Interviewer: One tryptophan on the target has several binder side chains gathered around it. It belongs to the antirestriction protein ArdR from Pasteurellaceae, or possibly one domain of it.

The target sequence is MHKESYIRKAKAWLDNNPELKGAGFVKFFNGKIYGWSRELNPAIVWKDKPGTIALGSDLSIFIAKGGNYFYGAEYWEEIDWDDIEQL

The 92-residue starting minibinder is MTINDLDKAKNVSGKEIFRLLYEQAEEILPIIETIDEDGNVKHAITFTYEGEKQAIIVAYKASDPEGTASYRKMKIKDDNVEVLLKLMEEFQ

Structure prediction before any mutation:
Amino acid sequence: MHKESYIRKAKAWLDNNPELKGAGFVKFFNGKIYGWSRELNPAIVWKDKPGTIALGSDLSIFIAKGGNYFYGAEYWEEIDWDDIEQL
Amino acid sequence: MTINDLDKAKNVSGKEIFRLLYEQAEEILPIIETIDEDGNVKHAITFTYEGEKQAIIVAYKASDPEGTASYRKMKIKDDNVEVLLKLMEEFQ
């Protein structure tokens, strides 16, 4: 999925959910929005599956890494938009 | 344990609740989560279970996700974010 598609989907979703506009992260899994978080806290990353993409309001982008599908992820890693286009 | 058992269960952790949802529920969306300065996490989650749309609000300390969580499960008609945020605000 390209950078512009993530931004467009997140913007459209936030326009329909204006209470969440502002600082925060829209989360994607398999190219679909599945949630929103105020912050990416490492103590609760286990709730997210490896491969989850989190897009910040400042357009920073993170991927959940480590662990497995059943146990959840172990950490968030900031990535470059060029890297995400290769996914 | 089943998702229906949560109504009467005691000492269920945030991790256990998420495991039950991922194992037994369908259409788990949206997940809204916040954490405050003291490490208190709240989740608002909608899902379908046995053909009924439901929501659950879950709260626990981020440092103790295996400790006992506070939660409230309810049937819902409307699963938009505004409804979930209102339920989270009313949850203590």

How do they meet?

Designer: That tryptophan, W46, touches binder K15, F18, Y60 and P65. The binder's first strand pairs with target Y34, W36 and R38, and its third helix lies against target W13, N17, E19 and L20. These structures and binding effects are all computed, and none is measured.

Interviewer: Each candidate is compared with the parent, the best binder so far. What about P30D/E82V? P30 grazes target Y34, and E82 sits near the like-charged target E19.

Designer: Predicted binding is about the same, so the parent stays. D30 only brushes target W13, Y34 and G35. V82 removes the like-charge pairing, with no evident net benefit.

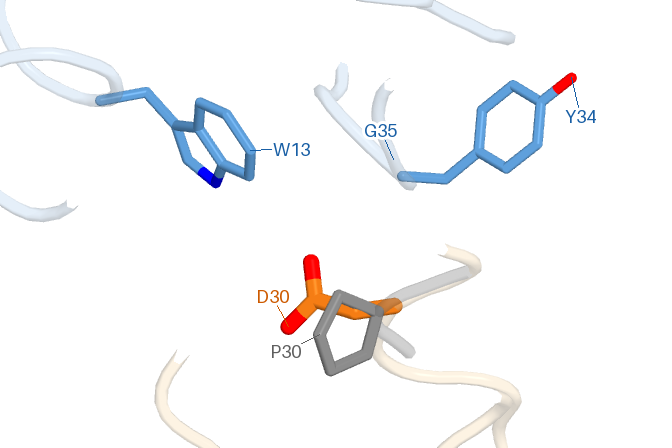
P30D beside target W13, Y34 and G35, with the old side chain gray, the new one orange and target residues blue. Each close-up shows one of several predicted models, with close polar atoms joined by dashes; the text goes by what most predictions agree on, which may be fewer bonds.

Interviewer: And E33D/A62T? E33 forms salt bridges with target K27 and K47 and hydrogen bonds to W36, S37 and R38. A62 skims target A43 and I44.

Designer: Predicted affinity hardly moves, and neither replacement is kept. D33 retains those bonds, so a shorter acid seems adequate here, and T62 remains peripheral.

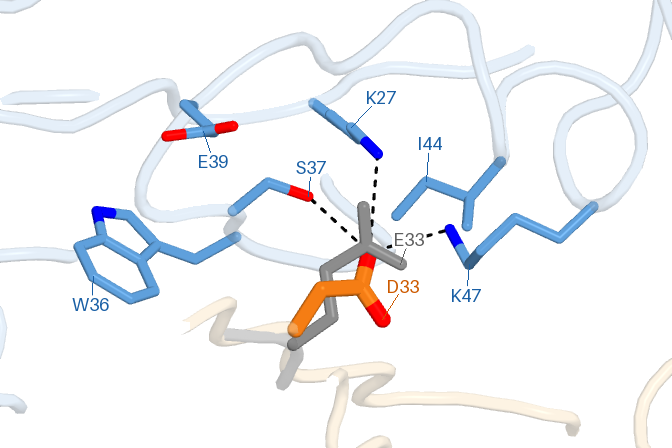
E33D with target K27, W36, S37, I44 and K47.

Interviewer: In K15A/I32V, K15 starts against target W46 and I32 against target W36.

Designer: Predicted binding is weaker, and no reliable pose emerges. Both replacements remove carbon beside a tryptophan, so lost packing at either could be responsible.

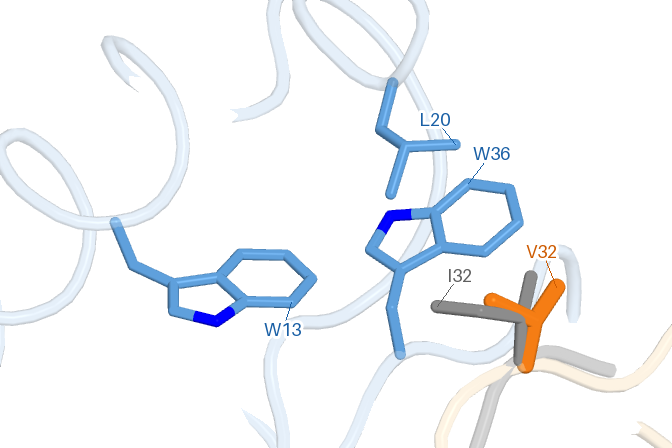
I32V near target W13, L20 and W36.

Interviewer: What about I32W/V41Y, where I32 touches target W36 and V41 touches target I44?

Designer: Predicted affinity is far lower, with no dependable placement of the binder. One or both rings may be too large for the space available.

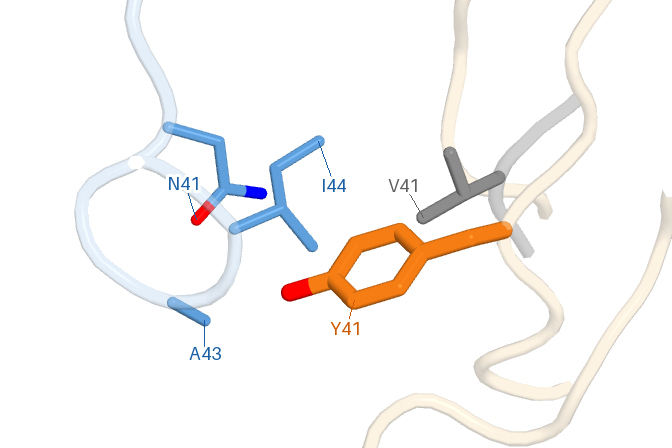
V41Y near target N41, A43 and I44.

Interviewer: I32M/Y60H changes the same neighbor of target W36, plus a tyrosine resting on target W46.

Designer: The predicted effect is negative. M32 reaches target L20 as well as W36, while H60 trades the W46 contact for a hydrogen bond to target K47. Binder V81 also leaves target W13. The new contacts may not repay the lost hydrophobic packing.

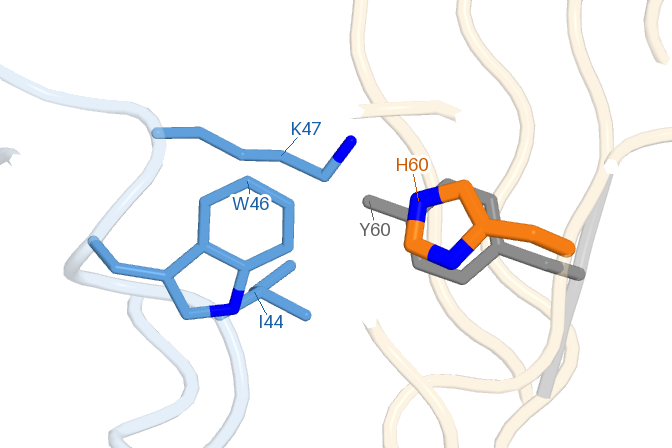
Y60H with target I44, W46 and K47.

Interviewer: How about G14W/I35E? G14 is just within reach of target W46, and I35 lies against target E39 and N41.

Designer: This is predicted to improve binding and becomes the parent. E35 hydrogen bonds to target N41, despite the nearby negative E39, while W14 only grazes target W46. Binder P30 and I32 gain contact with target W13, though F18 loses W46 and K47. The hydrogen bond may help, but neither replacement is isolated.

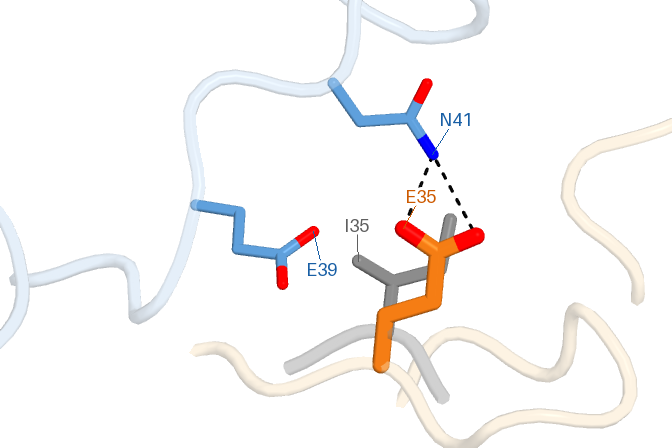
I35E beside target E39 and N41.

Interviewer: Then P30H/E35V. P30 now touches target W13, I33 and Y34, and E35 bonds to target N41.

Designer: Predicted binding is much weaker, and the pose is uncertain. Valine cannot make that side-chain hydrogen bond, and histidine may fit poorly between the target's aromatic rings.

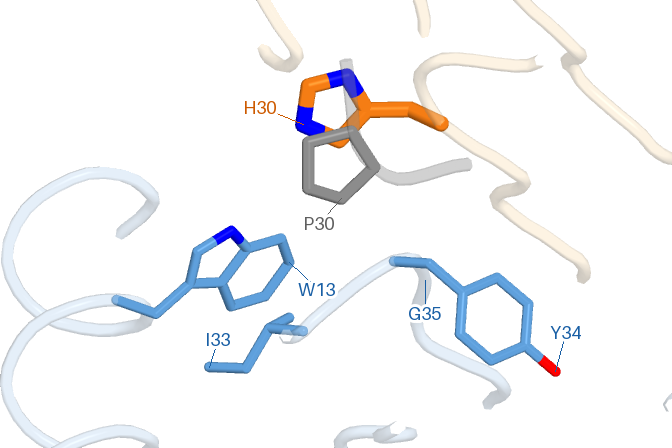
P30H among target W13, I33, Y34 and G35.

Interviewer: E35I/L85S restores the original isoleucine next to target N41 and replaces a leucine touching target L20.

Designer: It is expected to reduce affinity sharply. I35 contacts target E39, N41 and I44, while S85 hydrogen bonds to target E19 and gives up L20. Since the starting binder accommodates I35, I suspect the lost leucine packing, although the N41 bond goes too.

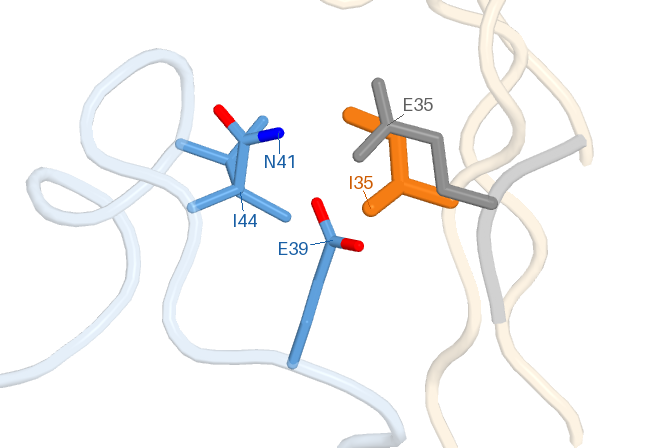
E35I with target E39, N41 and I44.

Interviewer: And I32L/L85V? I32 touches target W13 and W36, and L85 meets target L20.

Designer: The predicted effect is strongly negative, without a trustworthy pose. Both positions stay hydrophobic, so branching or reach probably matters as well.

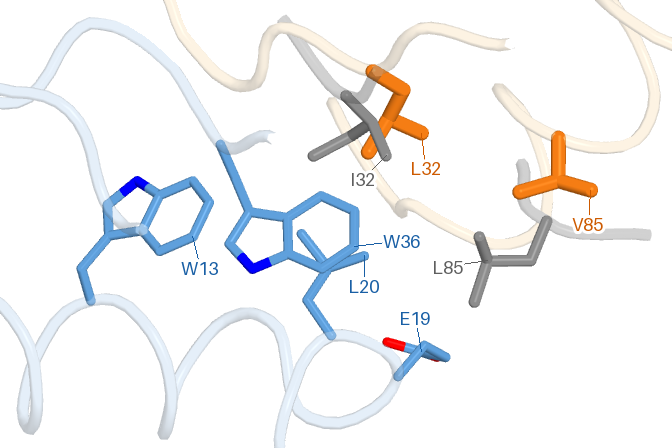
I32L and L85V near target W13, E19, L20 and W36.

Interviewer: In I31Y/T34S, I31 pairs its backbone with target Y34 and W36, and T34 leans on target R38.

Designer: Predicted affinity falls steeply, and the binder has no clear position. Isoleucine and threonine branch close to the backbone, which favors strands, so replacing them may loosen the pairing.

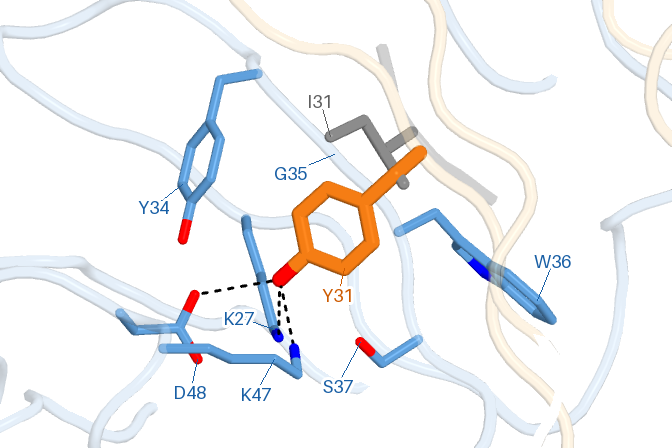
I31Y near target K27, Y34, G35, W36 and K47.

Interviewer: What of I32L/E33M? I32 meets target W13 and W36, and E33 has its salt bridges to target K27 and K47.

Designer: It is predicted to impair binding severely, and the complex cannot be placed reliably. Methionine cannot form salt bridges, but L32 appears in another much weaker prediction, so either could contribute.

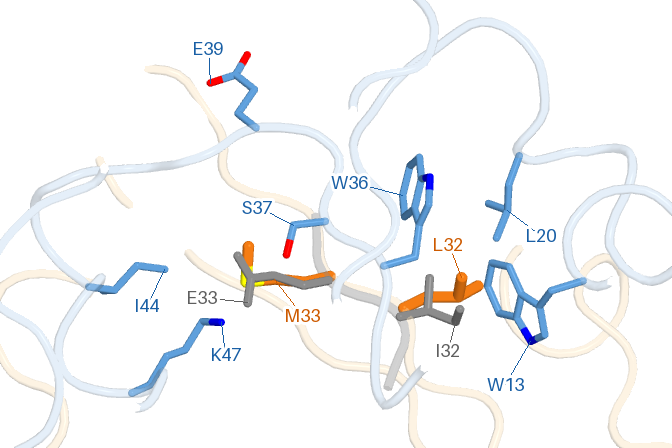
E33M and I32L overlaid on the parent's pose, near target W13, W36, S37 and K47.

Interviewer: E33D/A62S shortens that same acid and replaces an alanine skimming target N41, A43 and I44.

Designer: Predicted binding is weaker. D33 keeps both salt bridges but packs less against target K47, and S62 stays marginal. E33D was roughly neutral with T62 in the earlier parent, and the contacts don't clearly explain the difference.

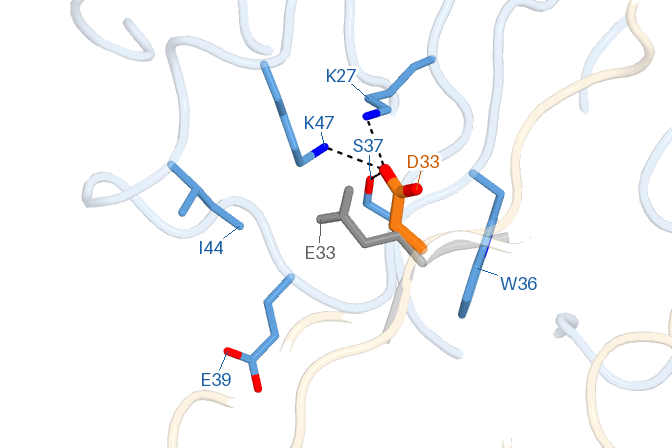
E33D beside target K27, W36, S37 and K47.

Interviewer: Now E35P/E82L. E35 bonds to target N41, and E82 touches target E19.

Designer: Predicted affinity is much lower, with no settled pose. Proline removes the side-chain hydrogen bond and may distort the strand, though L82's share is unknown.

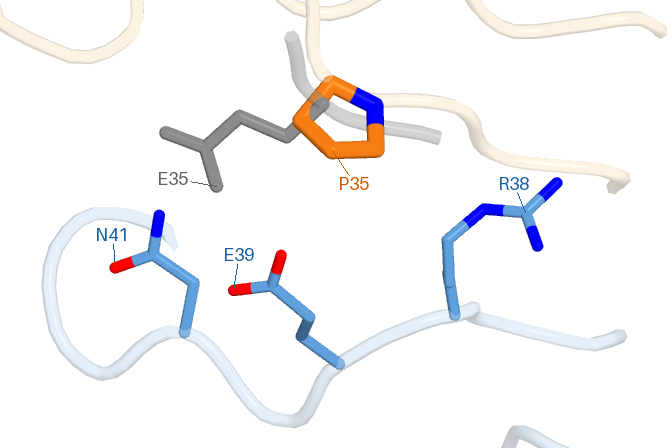
E35P near target R38, E39 and N41.

Interviewer: And I31M/T34S, at the backbone pairing with target Y34 and W36 and the contact with target R38?

Designer: It is expected to reduce affinity greatly, and no convincing arrangement appears. Both candidates carrying S34 fare badly in prediction, so it may be the cause, but both also lose the branching at binder position 31.

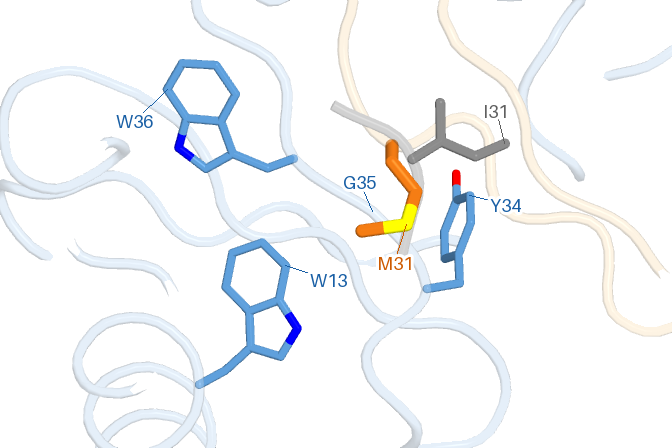
I31M among target W13, Y34, G35 and W36.

Interviewer: K77V/D78N changes two loop residues with no lasting target contact.

Designer: Predicted affinity is higher, and this becomes the parent. Neither new residue makes steady contact either, though binder W14 now rests on target W46. The effect may be indirect, as the contacts offer little explanation.

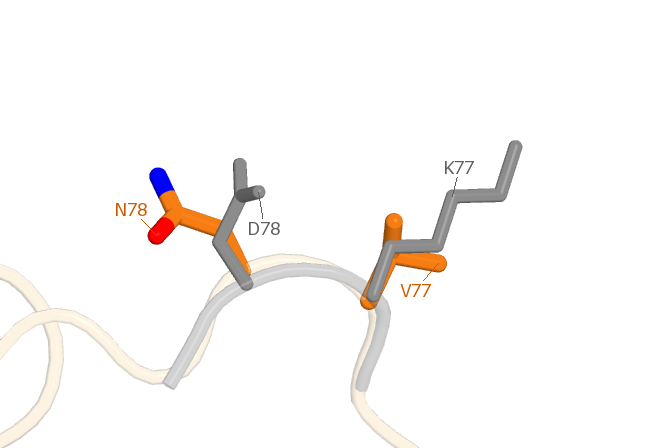
K77V and D78N, with no target residue close enough to draw.

Interviewer: W14G/P30I replaces that tryptophan against target W46 and the proline touching target W13, I33 and Y34.

Designer: Predicted binding is stronger, so both carry forward. I30 lies against target W13, Y34 and G35. With glycine back, binder F18 regains target W46 and K47, and binder Y22 bonds to the K47 backbone, though I32 loses target W13. Isoleucine may suit the strand and aromatic surface, while glycine may leave F18 room.

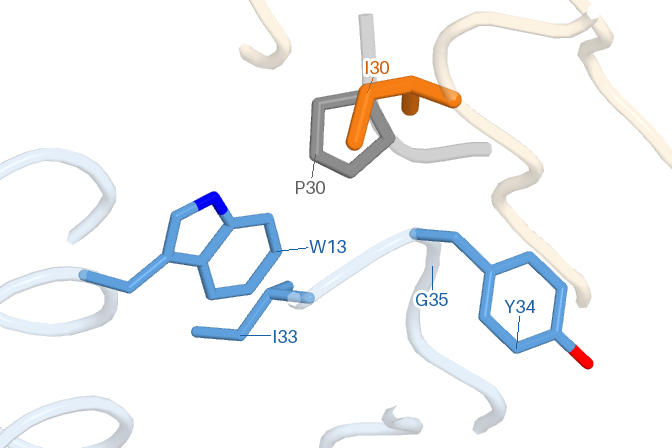
P30I with target W13, I33, Y34 and G35.

Interviewer: How does E35T/L85I fare? E35 bonds to target N41, and L85 touches target E19 and L20.

Designer: The predicted effect is negative. I85 keeps the same neighbors, but T35 only brushes target R38, E39 and N41. Threonine may be too short to hold the N41 contact.

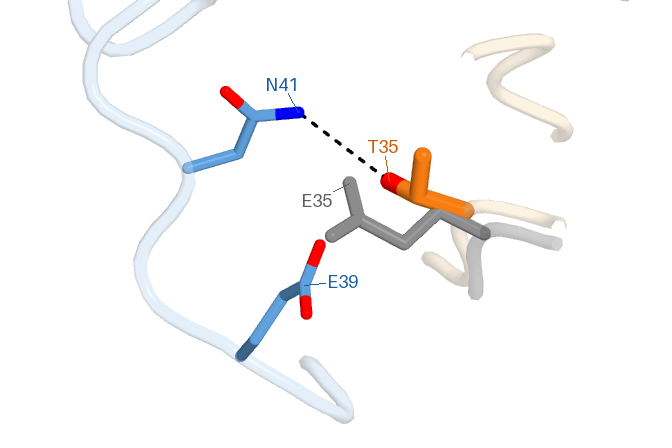
E35T beside target E39 and N41.

Interviewer: In I31F/E33V, both original residues pair with the target's backbone. I31 also touches target Y34, while E33 touches target S37 and I44 and forms a salt bridge with K47.

Designer: Predicted binding is far weaker. The backbone bonds survive and F31 still meets target Y34, but V33 loses the salt bridge and I44. The missing charge is a plausible cause, though the bulkier ring could also matter.

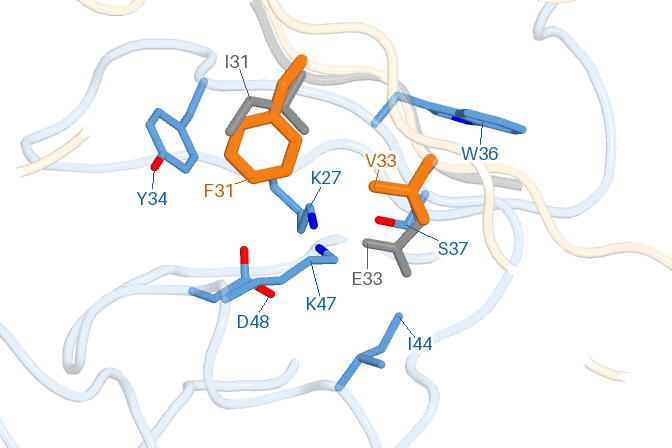
E33V and I31F with target Y34, W36, S37, I44 and K47.

Interviewer: And I31V/A62D? I31 pairs with target Y34 and W36, and A62 lightly touches target N41, A43 and I44.

Designer: Predicted affinity is essentially unchanged, so the parent stays. V31 preserves the pairing and the Y34 contact, suggesting a smaller branched residue suffices. D62 bonds to target N41 and touches A43 without a net gain.

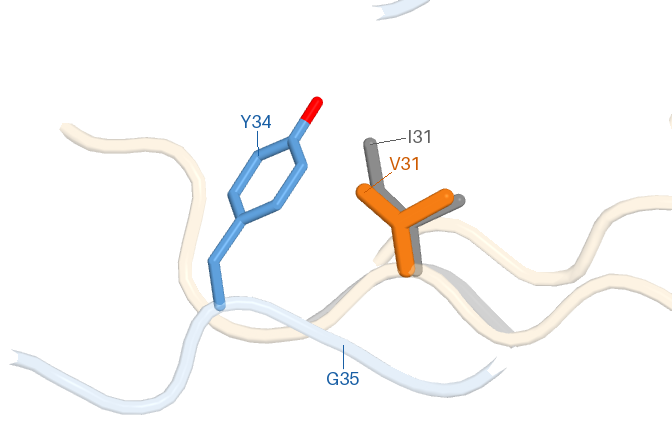
I31V beside target Y34 and G35.

Interviewer: Which design is best overall?

Designer: The one carrying P30I/I35E/K77V/D78N, with glycine restored at position 14. Its predicted binding is far stronger than the starting binder's, and its modelled interface is confident.

Its sequence is MTINDLDKAKNVSGKEIFRLLYEQAEEILIIIETEDEDGNVKHAITFTYEGEKQAIIVAYKASDPEGTASYRKMKIVNDNVEVLLKLMEEFQ

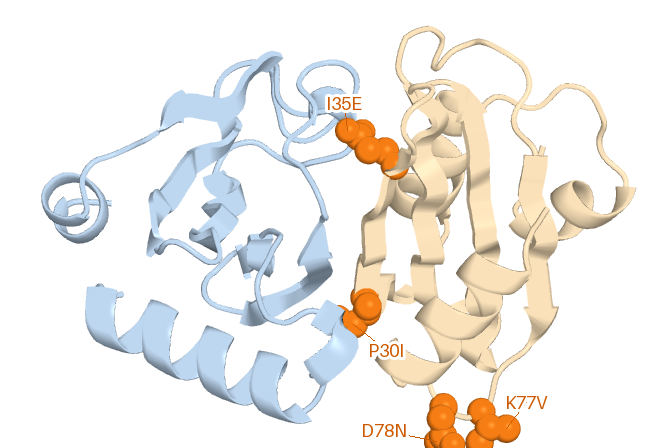
The final complex, with the target pale blue, the binder pale orange and side chains that differ from the start as orange spheres.

Interviewer: What does this target want from a binder?

Designer: The predictions favor a strand paired with target Y34, W36 and R38. On the binder, that means isoleucine at 30 against target W13 and Y34, isoleucine or valine at 31, and isoleucine at 32 against target W36. They favor an acid at 33 for target K47, preferably glutamate, threonine at 34, and glutamate at 35 reaching target N41.

Around the strand, they favor keeping binder K15, F18, Y60 and P65 against target W46, a compact V41 against target I44, and L85 against target L20. Uncharged residues at binder 77 and 78 accompany a predicted gain.

The predictions argue against large rings at binder 31, 32 or 41, an uncharged 33, proline at 35, and smaller or polar residues at 85. Because the replacements come in pairs, each single-position preference remains an inference.